Side-chain swaps in a minibinder against ribosomal protein bS16

The target is bS16, a protein of the small subunit of the bacterial ribosome. Its site spans strands, loops and a helix, and mixes basic side chains with aromatic and aliphatic ones.

Target sequence: MVTIRLARGGSKKRPFYHLTVTNSRNARDGRFVERIGFFNPVATGGEVRLSVDQERATYWLGQGAQPSERVAQLLKDAAKANA

Starting binder sequence: PNFRDLFGIDIDGIDVDELSEDELEEAIDLADEALEKLEAVKANGGKDKDLSIKEINSLFNFVENLIFDLYERLVEVRKASQ

Predicted starting complex, target first:
Amino acid sequence: MVTIRLARGGSKKRPFYHLTVTNSRNARDGRFVERIGFFNPVATGGEVRLSVDQERATYWLGQGAQPSERVAQLLKDAAKANA
Amino acid sequence: PNFRDLFGIDIDGIDVDELSEDELEEAIDLADEALEKLEAVKANGGKDKDLSIKEINSLFNFVENLIFDLYERLVEVRKASQ
């Protein structure tokens, strides 16, 4: 089962989350398949809050990837901004 | 969800609106730790905790929702203190 979920990055004071595609068939490895974007929840000024590679996101969603509830909302927000 | 019994992480009953700025930051640290623990459990197929894939995905969903709620509130609290 392929999912899209948040993976914590950044530093403690500068939080940052990757949008990562993962495959549960490789549960032992825990490795992600692809990073398709990022989310900076505390973005200020000229910092980018949300960035998604729309081509890759569309591809994985079309393959049946299951985003978590909040990631699905982020993907919709990013798609709307590009439209 | 039962993160306290599963992982010793006390995030199950957090009321985001009742937390101070310092408490929000601490709760975010706990939620990030919970996310890391879930990634490790998923990598082991849920065997160490006797969890199904469906249960693991539900726990991921809970933690991610909490993270969003914590940051949303943190930004509000920081703005109010300006």

All structures here are predicted, and every binding outcome is inferred from them without measurement. The 82-residue binder meets the target through its second and third helices. Each design makes one swap in the incumbent, the best binder so far, which is initially the starting sequence.

The first design puts glutamine in place of Glu64, a third-helix residue that hydrogen-bonds to the target's Ser68 and to the backbone of Leu6, while resting against Leu6. For predicted binding, the swap is highly detrimental. No reliable bound arrangement emerges. Glutamine has nearly the same shape, which suggests that the charged carboxylate matters.

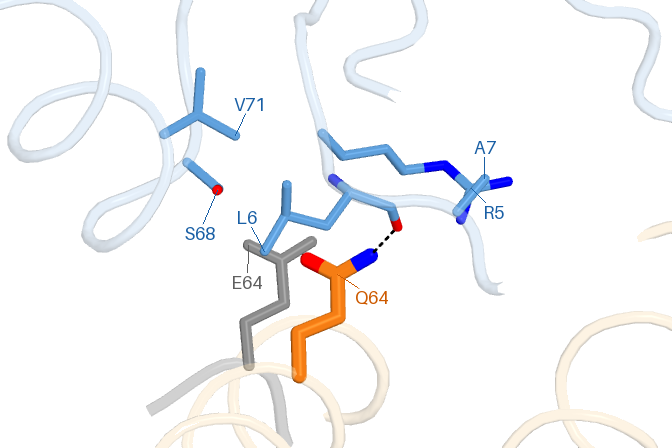
Glutamine (orange) replaces Glu64 (gray) near target residues Arg5, Leu6 and Ser68 (blue). Here and below, any dashes link polar atoms that lie close in one sampled model; the text follows the consensus of the predictions, so the two can differ.

Aspartate in place of Glu64 shortens the side chain that reaches Leu6 and Ser68. This appears to impair modelled binding. Asp64 keeps both hydrogen bonds, but elsewhere the binder loses hydrogen bonds to the target's Thr22 and Arg70. The shorter acid may hold its partners only by shifting the binder.

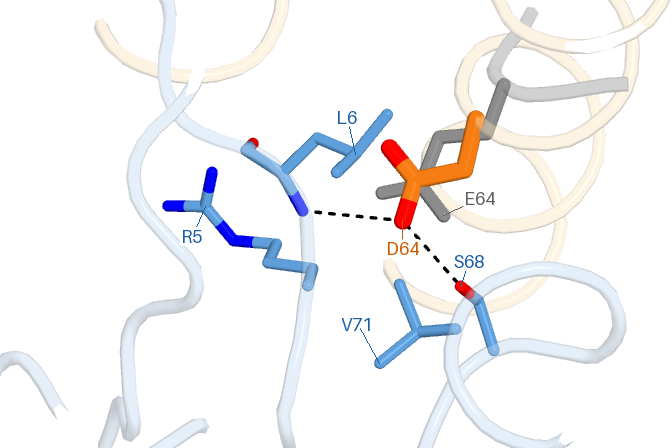
Aspartate replaces Glu64, with target Arg5, Leu6, Ser68 and Val71.

Next comes serine in place of Asn65, which hydrogen-bonds from the third helix to the target's Glu69 and Arg70. The variant is predicted to bind about as well as the incumbent and is not kept. Ser65 only grazes Arg70, so those hydrogen bonds seem dispensable.

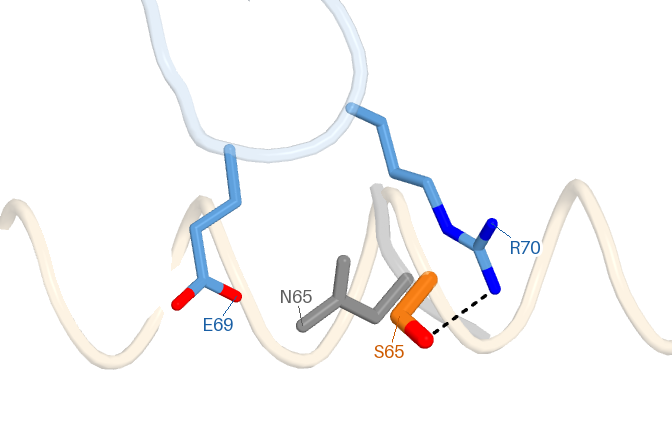
Serine replaces Asn65 beside target Glu69 and Arg70.

Lysine in place of Arg73 alters a third-helix residue with no persistent target contact. Predicted binding is on par with the incumbent, which stays. Lysine likewise finds no partner and preserves the charge.

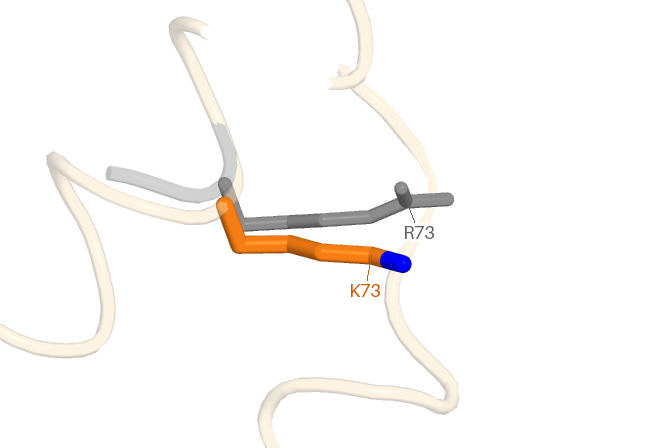
Lysine replaces Arg73, with no target residue close enough to draw.

Another design has lysine in place of Tyr71, whose ring lies against the target's Pro15, Tyr17, Pro41 and Val42. The swap produces a large loss in predicted binding. The model cannot place the binder with confidence, probably because a flexible, charged chain is a poor substitute for a ring on this nonpolar patch.

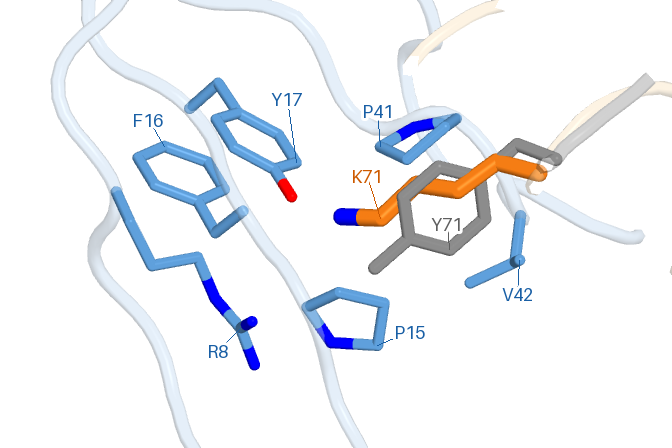
Lysine replaces Tyr71, overlaid on the earlier pose near target Pro15, Tyr17, Pro41 and Val42.

Glutamate in place of Lys42 reverses a charge on the second helix. The lysine hydrogen-bonds to the target's Thr3 and Thr22, touches Ser24 and sits near the positive Arg5. The computed verdict is greatly improved binding, and this design becomes the incumbent. Glu42 forms a salt bridge with Arg5, taking over from the binder's Glu39, and the binder's Asn57 gains a hydrogen bond to the same arginine. Turning repulsion into attraction is the likely source of the gain.

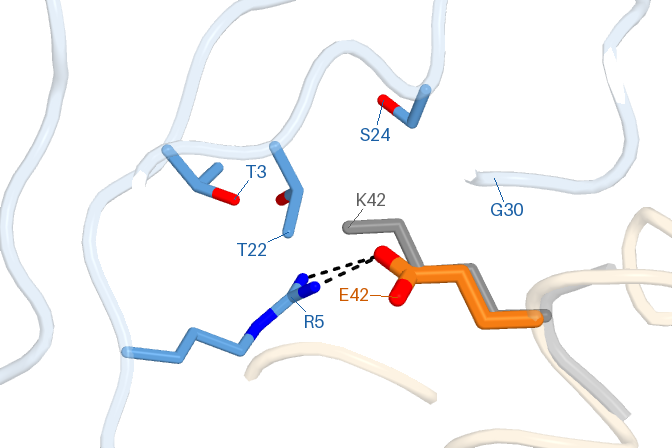
Glutamate replaces Lys42 near target Thr3, Arg5, Thr22 and Ser24.

Alanine in place of Glu64 trims a side chain that now touches the target's Arg70 as well as Leu6 and Ser68. The predicted effect on binding is strongly detrimental. Ala64 makes only marginal contact with Leu6 and Ser68, and the binder's Asn57 and Asn65 lose hydrogen bonds to Arg5 and Arg70. The glutamate seems to anchor its surroundings too.

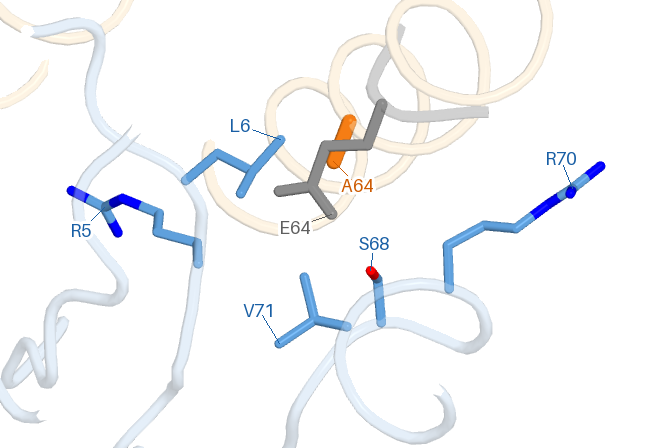
Alanine replaces Glu64, with target Arg5, Leu6, Ser68 and Arg70.

Glycine in place of Asp50 changes a binder loop residue that has no regular contact with the target. It appears to have no effect on computed binding and is not retained. Gly50 also stays clear of the target, and the loop seems to tolerate the added flexibility.

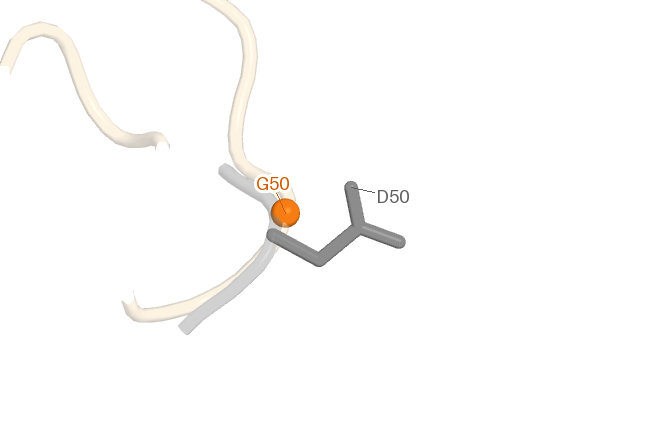
Glycine replaces Asp50, with no target residue in drawing range.

Tyrosine in place of Phe68 adds a hydroxyl to a third-helix ring that nestles against the target's Leu6, Phe39, Arg70 and Leu74. The variant is predicted to bind more tightly and becomes the incumbent, carrying Glu42 with it. Tyr68 keeps only the Phe39 and Arg70 contacts, while the binder's Glu64 and Asp69 lose their interactions with Arg70. These contacts do not explain the gain.

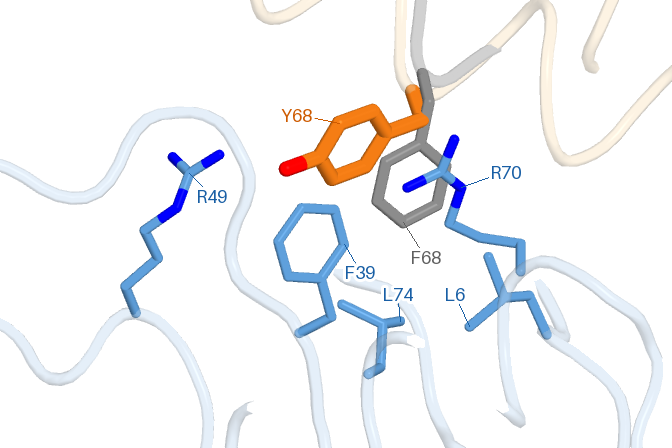
Tyrosine replaces Phe68 among target Leu6, Phe39, Arg49, Arg70 and Leu74.

Arginine in place of Asn65 revisits the residue that hydrogen-bonds to the target's Glu69 and Arg70. Binding is expected to be weaker than the incumbent's. Arg65 makes no lasting contact. Since serine is tolerated here, the cost probably comes from bulk or positive charge beside Arg70, rather than from the lost hydrogen bonds.

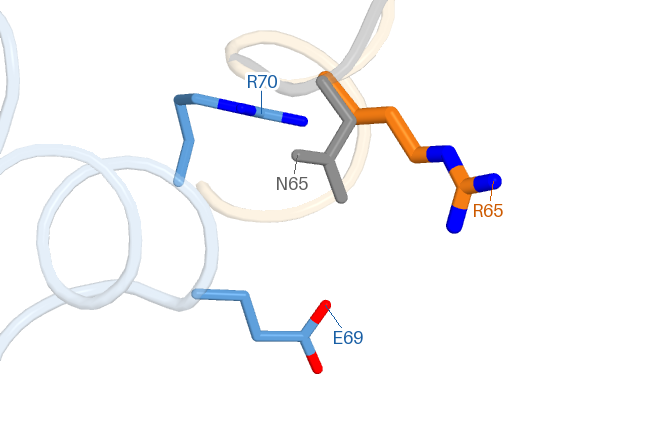
Arginine replaces Asn65 beside target Glu69 and Arg70.

Phenylalanine in place of Tyr71 removes the hydroxyl from the ring covering the target's Pro15, Tyr17, Pro41 and Val42. It produces no net change in predicted binding, and the tyrosine stays. Phe71 covers the same patch. Together with the lysine result, this points to the ring as the useful part.

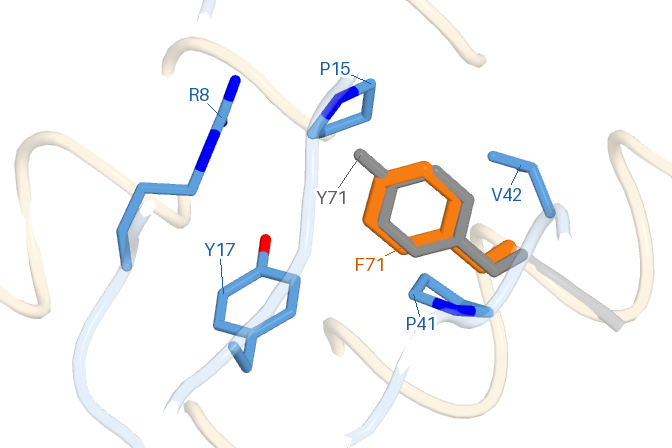
Phenylalanine replaces Tyr71 against target Pro15, Tyr17, Pro41 and Val42.

Lysine in place of Arg4 alters the binder's first helix, at a position that does not engage the target. Modelled binding is essentially unaffected, and the incumbent stands. The lysine keeps the charge and is equally uninvolved.

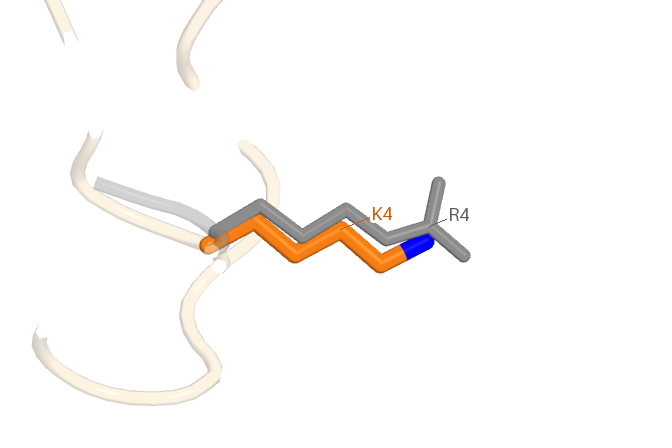
Lysine replaces Arg4, with no target residue near enough to show.

Alanine in place of Glu76 removes a third-helix charge that has no stable target partner. The swap is neutral for predicted binding and is set aside. Ala76 has no partner either, so this acid seems to contribute little.

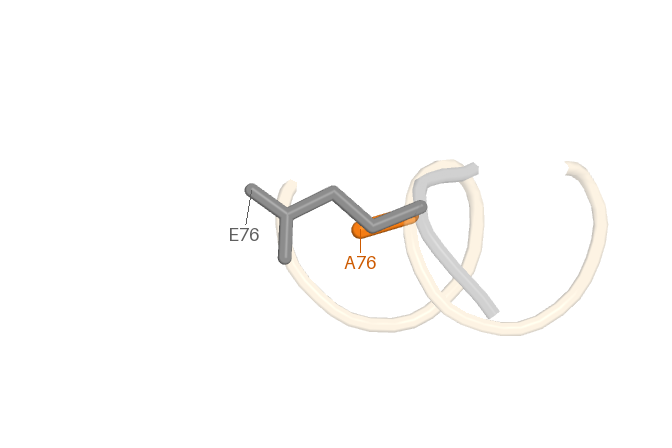
Alanine replaces Glu76, with no target residue close enough to appear.

Aspartate in place of Asn61 changes a third-helix residue that leans on the target's Glu69 and hydrogen-bonds to its backbone. Computed binding appears unchanged, so asparagine remains. Asp61 preserves both interactions, and the negative charge it brings near Glu69 carries no evident penalty.

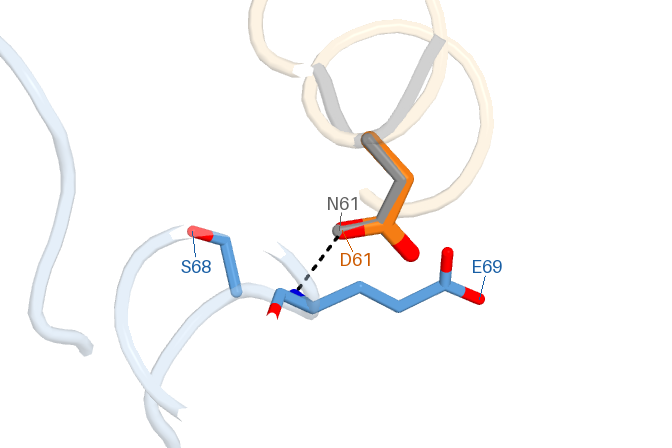
Aspartate replaces Asn61 next to target Ser68 and Glu69.

Tryptophan in place of Tyr68 enlarges the ring lying against the target's Phe39 and Arg70. The variant is predicted to bind less tightly than the incumbent. Trp68 keeps those contacts and adds Leu74, so a longer reach is no guarantee of benefit. The double ring may be too bulky to sit comfortably.

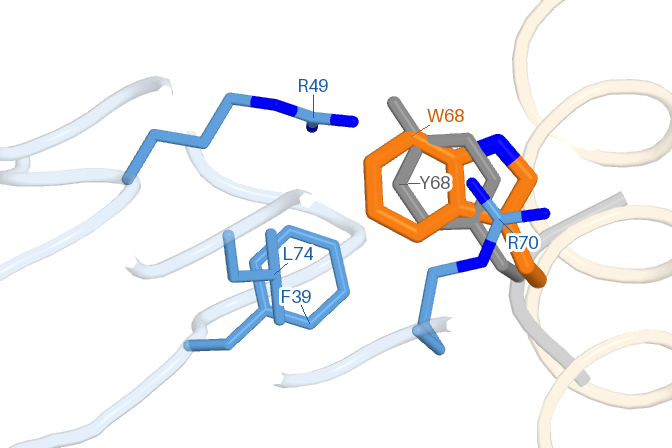
Tryptophan replaces Tyr68 near target Phe39, Arg49, Arg70 and Leu74.

Methionine in place of Glu64 sets a nonpolar chain of similar length where the acid hydrogen-bonds to the target's Leu6 backbone and Ser68. Expected binding is far weaker than the incumbent's. The model yields no trustworthy complex, which again suggests that filling the space cannot replace the carboxylate.

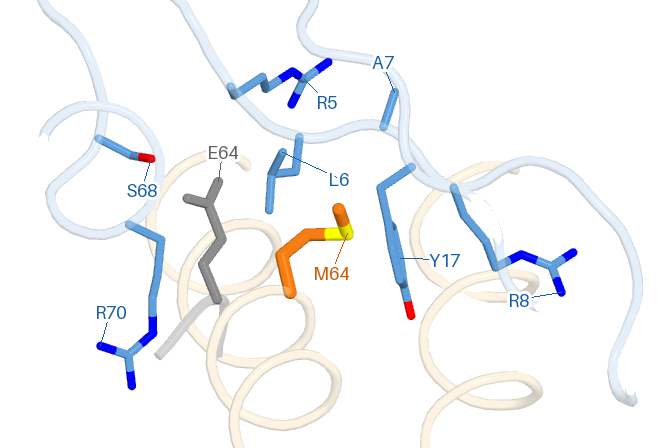
Methionine replaces Glu64, with target Arg5, Leu6, Ser68 and Arg70.

The best design overall carries glutamate in place of Lys42 and tyrosine in place of Phe68. Its interface is modelled with confidence, and it is predicted to bind far better than the starting binder.

Final binder sequence: PNFRDLFGIDIDGIDVDELSEDELEEAIDLADEALEKLEAVEANGGKDKDLSIKEINSLFNFVENLIYDLYERLVEVRKASQ

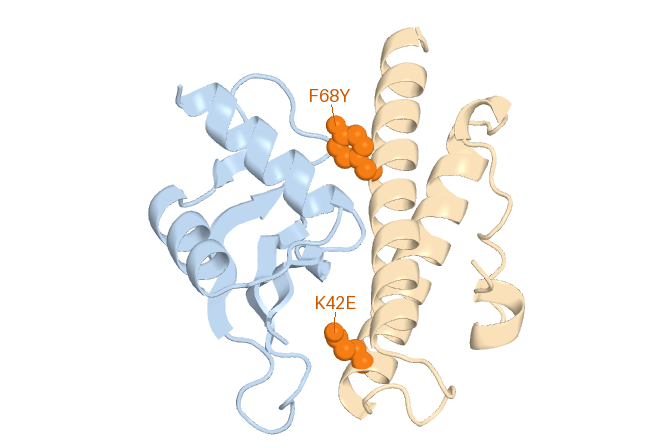
The final complex shows the target in pale blue, the binder in pale orange, and the changed side chains, Glu42 and Tyr68, as orange spheres.

On this target, the predictions favor well-placed acids and aromatic rings. Binder position 64 needs glutamate to meet the target's Leu6 backbone and Ser68; aspartate is poorer, and glutamine, alanine and methionine are much poorer. Position 42 favors glutamate opposite Arg5. Position 71 takes either tyrosine or phenylalanine on the Pro15, Tyr17, Pro41 and Val42 patch, while position 68, against Phe39 and Arg70, prefers tyrosine to phenylalanine or tryptophan. The final model also pairs the binder's Asp32 and Glu72 with the target's Arg8 and Arg49, though neither is tested by a swap.

Positions 61 and 65 accept the small polar alternatives tried, and the swaps at positions 4, 50, 73 and 76 make little predicted difference. The features to avoid are positive charge near the target's Arg5 or Arg70, lysine on the nonpolar patch, an oversized ring at 68 and any loss of the carboxylate at 64.